# Reshaping an antibody Fv against a helix-turn-helix protein

The target was a helix-turn-helix protein from Chitinophagaceae, possibly a single domain of it.

Target sequence: MNALQEEEILKEFGKKLQKLRKAKKLSIRNFAYAAELSVSYVQKLEAGLSNPSYTTLLKIIDTLSVDLNHFASEF

Starting Fv, with VH and VL each numbered sequentially: VH: EVKLLESGGGLVKPGGSLKLSCTASGIIILVNSISWVRQIPEKRLEWVASISSDGNLFYPDSVAGRFTISRDNVRNILYLQMSSLRSEDTALYYCARLRPPGYWGQGTLVTVSS VL: DIVMTQAAFSNPVTLGTSASISCRSTKSLLGSDGITYLYWYLQKPGQSPQLLIYQASERNSGVPNRFSSSGSGTDFTLRISRVEAEDVGVYYCAQELGDRVTFGGGTKLEIK

Predicted starting complex, target first:
């Protein structure tokens, strides 16, 4: 997978994350607190600038009360 | 559907030991900060143990050295090993994720009586 | 440890009116990150506690906007506008500054 393909995938992940976070009416700061992530890291994730680890994904889905399929169906 | 189900409570004599379990579904214990909180009937809540998402362990002075929190990540179970039990440890013990959105079990009753 | 203090009972309220519940801490709950680490929980009769408010003023998901919390430093107030019968229970404040948690003694909300 080249860097342009990875960037596209990460941008789509970031958009889905932002949509789910906003649907729960969570600011970036409040979501970062709930998920035990830094604010700057959440900002990078939503901007498609960081590739989340599997354990980061698990923190996210547990905090948003969704399953992994919310992200995987469009990868 | 997050569910936390505590078990292992019962009657025990002072100085005895007891191991509580919290079986989790819909949430992954390994990646969450999870706590044990106890409640004396009709009285205050008291935090007694936490394991952070990074695996660090925290206890108040009232139980330090007597209680040990641990987890089985394969079975997705949280434990509280209690030893040197005292009458003041009598309470309903909850397993909880305290951070939003907040999840609590129904609790398991521990009675310490001679 | 930080001690959290609440009165054991609120003044009884008439359905549809407002209630206020106070909480004080022995130390400022304002963290170095600018966040105030105060929580409010409700325990309805026969139920486990449920999270209402976190970080002093943030409503948890699904909590009606008639619940609000104000205050800073060491003094905090939970306000319930238009009290409903389902609001009956014990309200606990709690702090999570650092890695330790302490709860207030709880304030029982009573309906006239």
């Amino acid at each position: 997978m080249n860097a342009l393909q990875e960037e596209e995938i990460l941008k789509e992940f970031g958009k889905k994350l932002q949509k789910l976070r906003k649907a729960k009416k969570l600011s970036i700061r409040n979501f970062a607190y709930a998920a035990e992530l830094s604010v700057s890291y959440v900002q990078k994730l939503e901007a498609g600038l960081s590739n989340p680890s599997y354990t980061t994904l698990l923190k996210i889905i547990d905090t948003l009360s969704v399953d992994l399929n919310h992200f995987a169906s469009e990868f | 559907e997050v569910k936390l189900l505590e078990s292992g409570g019962g009657l025990v004599k002072p100085g005895g030991s007891l191991k509580l379990s919290c079986t989790a579904s819909g949430i992954i214990i390994l990646v969450n900060s999870i706590s044990w909180v106890r409640q004396i009937p009709e009285k205050r809540l008291e935090w007694v143990a936490s394991i952070s998402s990074d695996g660090n362990l925290f206890y108040p002075d009232s139980v330090a050295g007597r209680f040990t929190i641990s987890r089985d990540n394969v079975r997705n179970i949280l434990y509280l090993q209690m030893s040197s039990l005292r009458s003041e440890d009598t309470a309903l013990y909850y397993c909880a994720r305290l951070r939003p959105p907040g999840y609590w079990g129904q609790g398991t009753l521990v009675t310490v009586s001679s | 440890d930080i001690v959290m203090t609440q009165a054991a009972f609120s003044n009884p309220v008439t359905l549809g009116t407002s209630a206020s519940i106070s909480c004080r801490s022995t130390k400022s709950l304002l963290g170095s990150d600018g966040i105030t680490y105060l929580y409010w929980y409700l325990q309805k009769p026969g139920q486990s506690p449920q999270l209402l408010i976190y970080q002093a003023s943030e409503r948890n998901s699904g909590v009606p906007n008639r619940f609000s919390s104000s205050g800073s430093g060491t003094d905090f107030t939970l306000r319930i506008s238009r009290v409903e019968a389902e609001d009956v229970g014990v309200y606990y404040c709690a702090q999570e500054l650092g890695d330790r948690v302490t709860f207030g003694g709880g304030t029982k909300l009573e309906i006239k």

All structures and effects on binding described here came from computational prediction, not from laboratory measurement.

## The CDR3 loops and the VL surface

The first step put alanine in place of VL Val101, and the variant's affinity was estimated to be close to that of the starting sequence. Neither side chain at this CDR-L3 position kept a steady contact with the target, so shortening it presumably removed nothing useful. The starting sequence remained the parent, the best design so far and the basis for the next substitution.

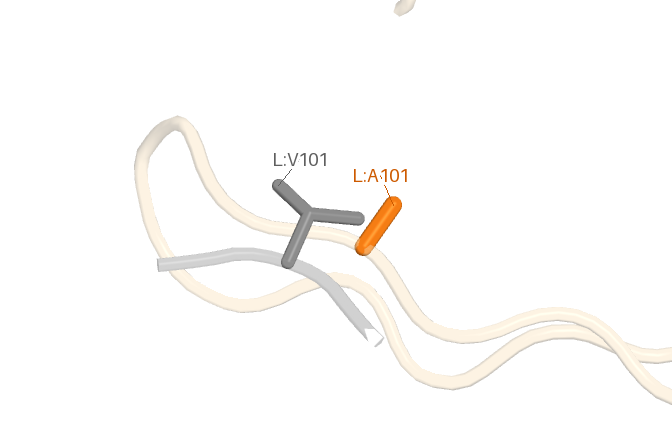
Alanine (new side chains are orange) in place of VL Val101 (old ones are gray), with no target residue (blue) near enough to be drawn. Only one of the repeated predictions is pictured each time, with dashes for its possible hydrogen bonds; the description keeps to bonds found in a majority of the models.

With serine in place of VH Tyr103, the predicted interface was likely as good as that of the parent sequence. This CDR-H3 tyrosine had hydrogen-bonded to Ser65 in a target loop, whereas the much shorter serine made no lasting contact. The bond apparently contributed little, as can happen when water is a ready alternative partner. Tyrosine stayed.

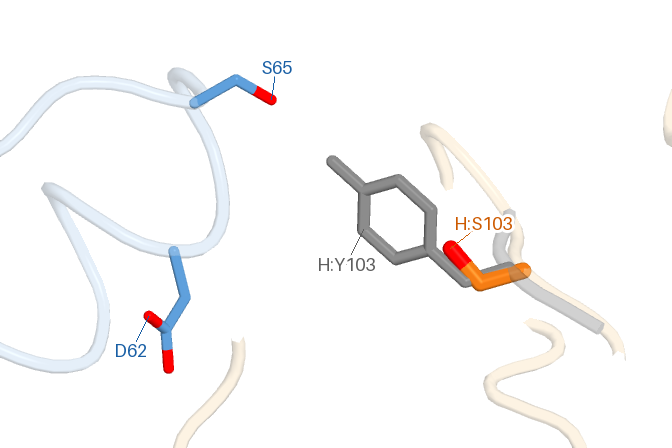
Serine in place of VH Tyr103, with target Asp62 and Ser65.

Arginine in place of VL Tyr54, a framework residue, was predicted to leave binding about as it was. The tyrosine had rested against target Asn30 and Tyr33. Arginine instead hydrogen-bonded to the backbone of target Lys24 and Lys25 and lay against Leu26. Elsewhere, VL Gln55 gained a hydrogen bond to target Asn30, while VL Tyr39 lost one to target Tyr33 and the VH contacts shifted. Gains and losses may have cancelled, and the substitution was not kept.

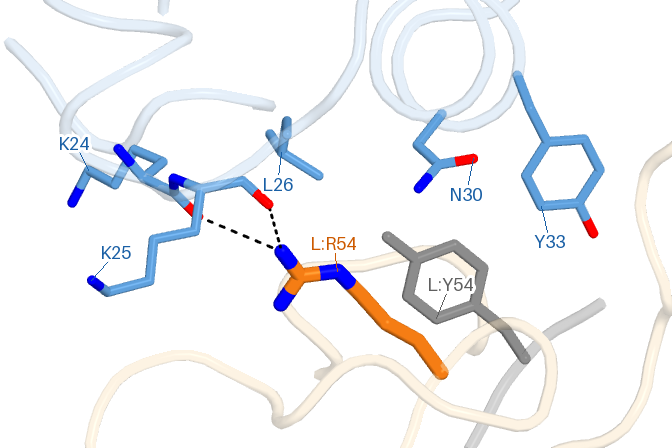
Arginine in place of VL Tyr54, with target Lys24, Lys25, Leu26, Asn30 and Tyr33.

Tryptophan in place of VL Tyr37, in CDR-L1, gave an estimated affinity similar to the parent's. The larger ring packed against target Tyr33, which the tyrosine had only grazed. Several binder residues already touched Tyr33, so one more may have added little. The parent was unchanged.

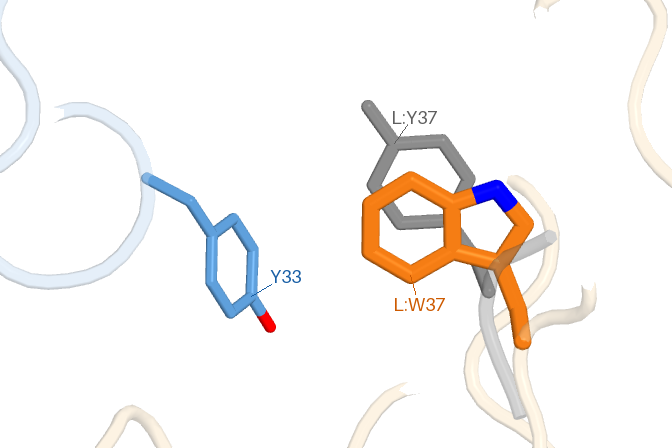
Tryptophan in place of VL Tyr37, with target Tyr33.

For phenylalanine in place of VH Pro101, the modelled interface was likely worse than the parent's. This CDR-H3 proline had sat against Thr63 on a target helix. The variant could not be placed reliably on the target, so any explanation is tentative: a bulky ring may not have fitted, or the loop may have needed proline's rigidity. Proline was retained.

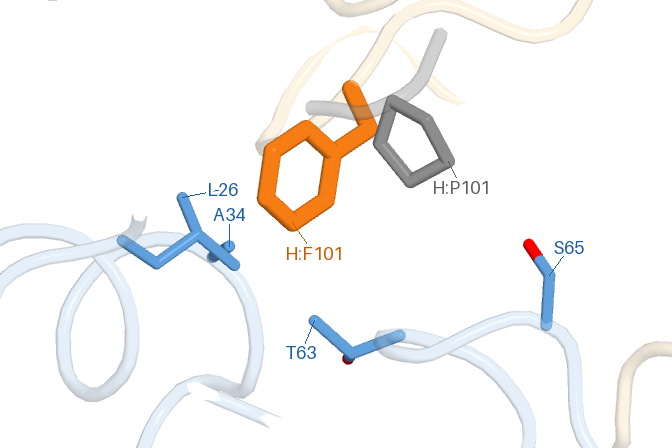
Phenylalanine in place of VH Pro101, laid onto the parent's pose, with target Leu26, Ala34, Thr63 and Ser65.

## The helix bearing target Arg29, Asn30 and Tyr33

The predicted effect of asparagine in place of VL Glu58 was to strengthen binding. In CDR-L2, the glutamate had both hydrogen-bonded to target Asn30 and packed against it. Asparagine kept only the hydrogen bond, so the contacts alone did not explain the gain. A short, neutral amide may have met Asn30 without the cost of drawing a charge out of water. This variant became the parent sequence.

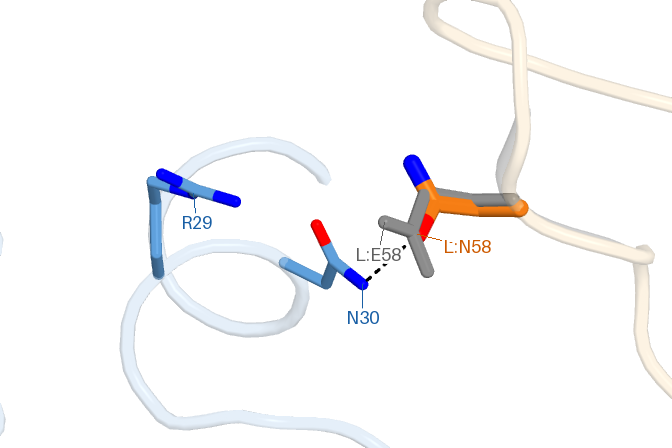
Asparagine in place of VL Glu58, with target Arg29 and Asn30.

Asparagine in place of VL Tyr39 lowered the estimated affinity relative to the new parent. This CDR-L1 tyrosine had supplied both a hydrogen bond and packing to target Tyr33, which the shorter asparagine scarcely reached. Because the earlier variant with VL Arg54 had lost that bond at no net cost, the ring's packing may have been the more valuable part. Tyrosine stayed.

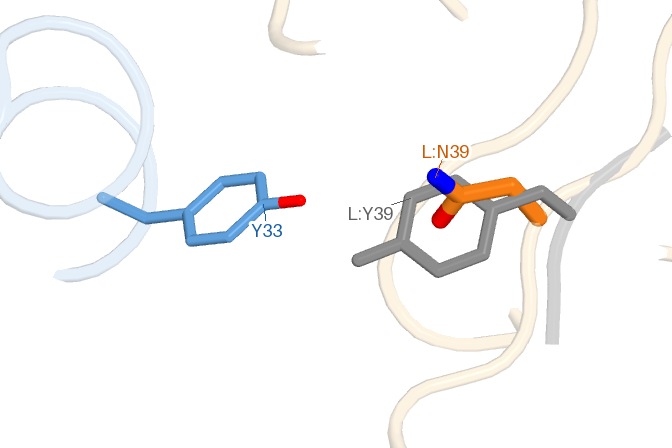
Asparagine in place of VL Tyr39, with target Tyr33.

With histidine in place of VH Arg99, the predicted interface was likely poorer than the parent's. From CDR-H3, arginine had lain against target Tyr33 and Glu36 and hydrogen-bonded to the Tyr33 backbone. Histidine preserved the packing but lost the bond. Shorter and mostly uncharged, it was probably also a poorer neighbor for the acidic Glu36. The substitution was dropped.

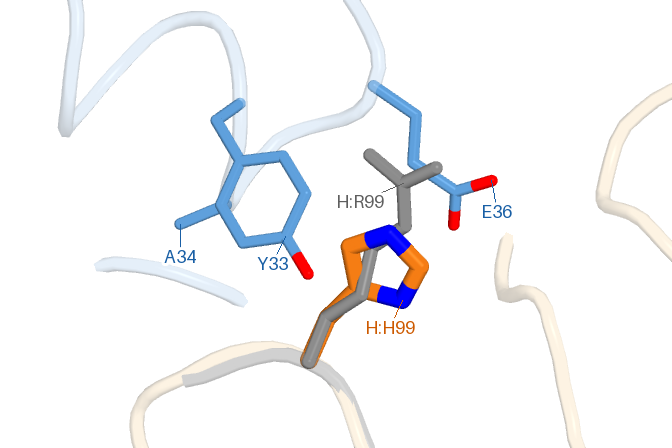
Histidine in place of VH Arg99, with target Tyr33, Ala34 and Glu36.

Arginine in place of VL Ile35, in CDR-L1, was predicted to tighten binding. In the parent, isoleucine only brushed target Arg29. The longer arginine packed against both Arg29 and Tyr33 and hydrogen-bonded to the Arg29 backbone, and VH Arg99 also gained a salt bridge to target Glu36. The substitution brought two positive charges close together, but the added contacts seemed to outweigh any repulsion. VL Arg35 joined VL Asn58 in the parent sequence.

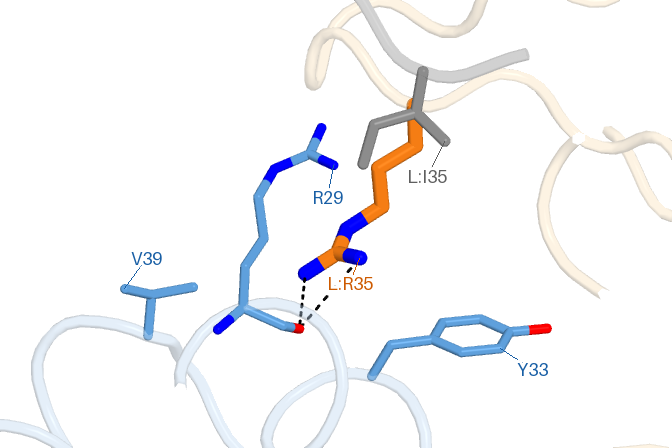
Arginine in place of VL Ile35, with target Arg29, Tyr33 and Val39.

## The VH loops

The variant with arginine in place of VH Tyr103 had an estimated affinity near that of the parent. Arginine reproduced the tyrosine's hydrogen bond to target Ser65. Together with the serine result, this suggested a tolerant position, where keeping or losing that bond mattered little. Tyrosine was again retained.

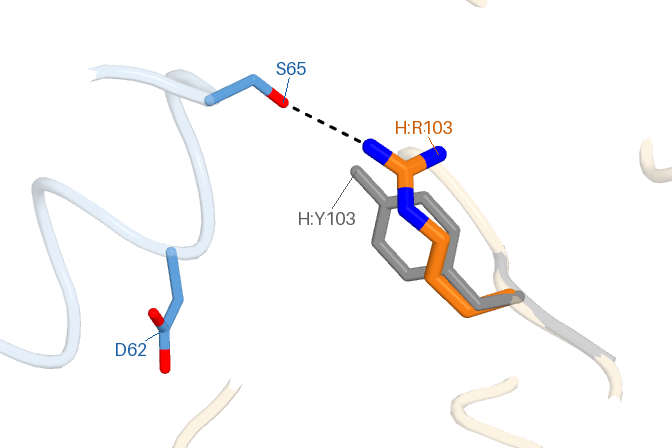
Arginine in place of VH Tyr103, with target Asp62 and Ser65.

For arginine in place of VH Pro100, the modelled interface was likely far worse than the parent's. The proline had nestled against target Tyr33 and Ala34, and the variant yielded no trustworthy pose from which to read new contacts. A long, charged side chain plausibly suited this close, largely nonpolar spot badly, and CDR-H3 may also have lost its shape. Proline stayed.

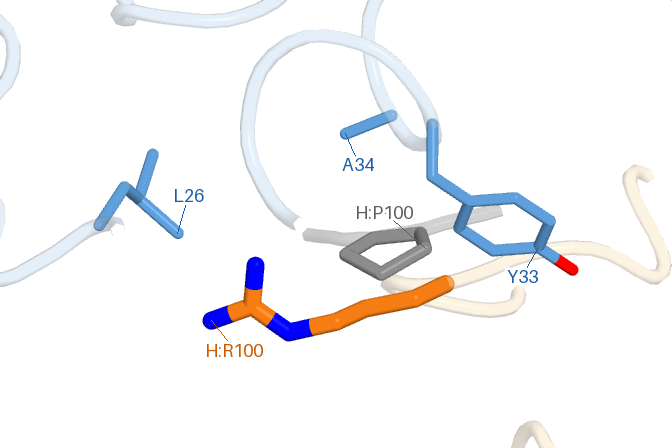
Arginine in place of VH Pro100, with target Leu26, Tyr33 and Ala34.

Aspartate in place of VH Ser33 was predicted to weaken binding greatly. This CDR-H1 serine had held Glu36, in a target loop, through both its backbone and its hydroxyl. Aspartate kept the backbone bond but set a negative charge beside the glutamate. Exchanging a hydrogen-bond donor for a repelling group was the likely cause, and a new bond from VH Tyr103 to the backbone of target Asp62 did not compensate. The parent was unchanged.

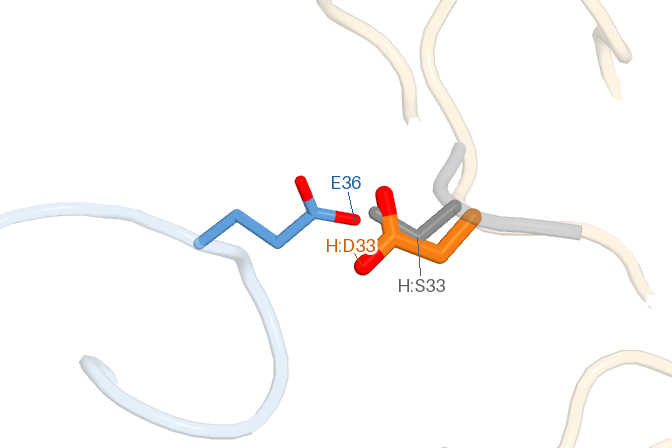
Aspartate in place of VH Ser33, with target Glu36.

Asparagine in place of VH Ile27 raised the estimated affinity above the parent's. The isoleucine had packed against target Asp62, while asparagine only skimmed Asp62, Val66 and Asp67. The larger change lay in the rest of CDR-H1. VH Ile28 gave up its contact with target Leu58 and its backbone bond to Asp62, and VH Val31 left target Thr55. In exchange, VH Ile29 took over the backbone bond to Asp62 and packed against target Ile61, and VH Asn32 bonded to the backbone of target Lys59. A polar residue beside this acidic patch may have let the loop settle more favorably along the helix. The substitution was carried forward.

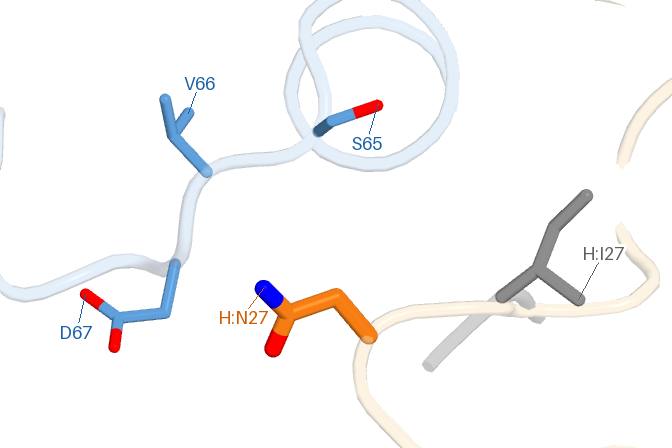
Asparagine in place of VH Ile27, with the old binder laid onto the new pose and target Ser65, Val66 and Asp67 drawn.

## The arginines beside target Tyr33

With tyrosine in place of VL Arg35, the predicted interface was likely worse than the parent's. Tyrosine avoided the like-charge pairing, and it both hydrogen-bonded to target Arg29 and packed against it. However, it lacked arginine's bond to the Arg29 backbone and its packing on target Tyr33. Isoleucine had lacked the same two contacts, suggesting that they underlay arginine's advantage. Arginine was kept.

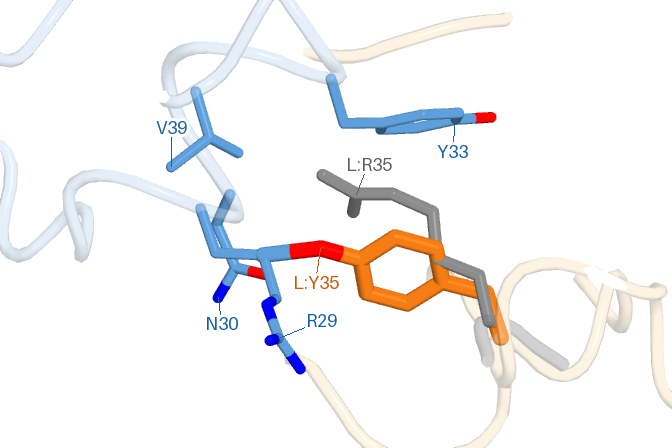
Tyrosine in place of VL Arg35, with target Arg29, Asn30, Tyr33 and Val39.

The predicted effect of tryptophan in place of VH Arg99 was a large loss of binding. Tryptophan lay against target Tyr33 and Ala34 but gave up the Tyr33 backbone bond and the contact with Glu36. VH Pro100 also lost its packing on both Tyr33 and Ala34, and VL Tyr39 its packing on Tyr33. New contacts from VH Asn27 and Asn32 did not make up for this. Like histidine, tryptophan lacked arginine's bond and charge, and its bulk seemed to displace its neighbors too. The substitution was rejected.

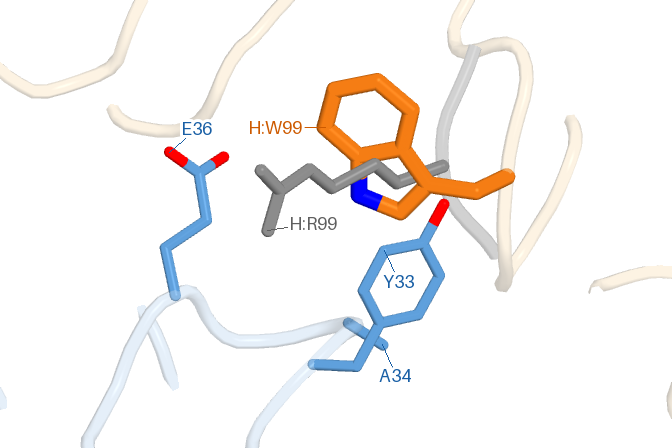
Tryptophan in place of VH Arg99, with target Tyr33, Ala34 and Glu36.

## The assembled interface

The best design carried asparagine in place of VL Glu58, arginine in place of VL Ile35 and asparagine in place of VH Ile27. It was predicted to bind far better than the starting Fv, although confidence in its modelled interface was only moderate.

Final sequence: VH: EVKLLESGGGLVKPGGSLKLSCTASGNIILVNSISWVRQIPEKRLEWVASISSDGNLFYPDSVAGRFTISRDNVRNILYLQMSSLRSEDTALYYCARLRPPGYWGQGTLVTVSS VL: DIVMTQAAFSNPVTLGTSASISCRSTKSLLGSDGRTYLYWYLQKPGQSPQLLIYQASNRNSGVPNRFSSSGSGTDFTLRISRVEAEDVGVYYCAQELGDRVTFGGGTKLEIK

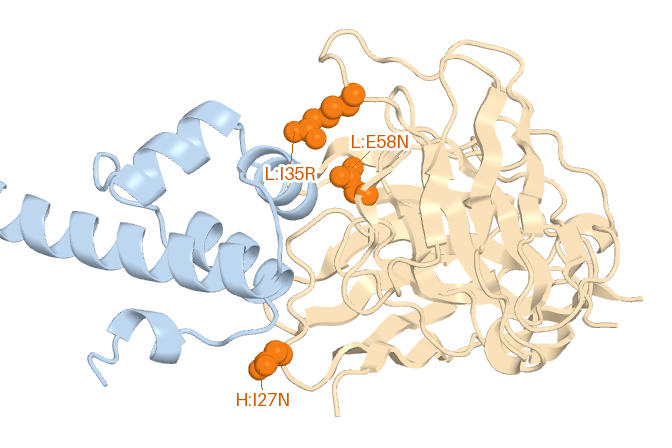
The whole final complex, with the target pale blue, the binder pale orange and the side chains that differ from the start as orange spheres.

## What the target wanted from a binder

Around target Tyr33 and Ala34, the predictions favored a close fit: compact proline at VH 100, aromatic tyrosine at VL 39, and arginines at VH 99 and VL 35, long enough to pack against the helix and bond to its backbone. Target Asn30 was best met by a small neutral amide at VL 58, and Glu36 by a hydroxyl donor at VH 33.

Along the helix from target Leu58 to Thr63, the favored design had polar asparagine at VH 27 and proline at VH 101. Hydrophobic VH Ile29 and Val31 packed there, and VH Arg97 formed a salt bridge with target Asp62, though these residues were never varied.

The predictions argued against a negative charge beside target Glu36, bulky replacements for the CDR-H3 prolines, rings in place of VH Arg99 or VL Arg35, and shortening VL Tyr39. VH 103 and VL 37, 54 and 101 tolerated the substitutions tried but offered no predicted gain.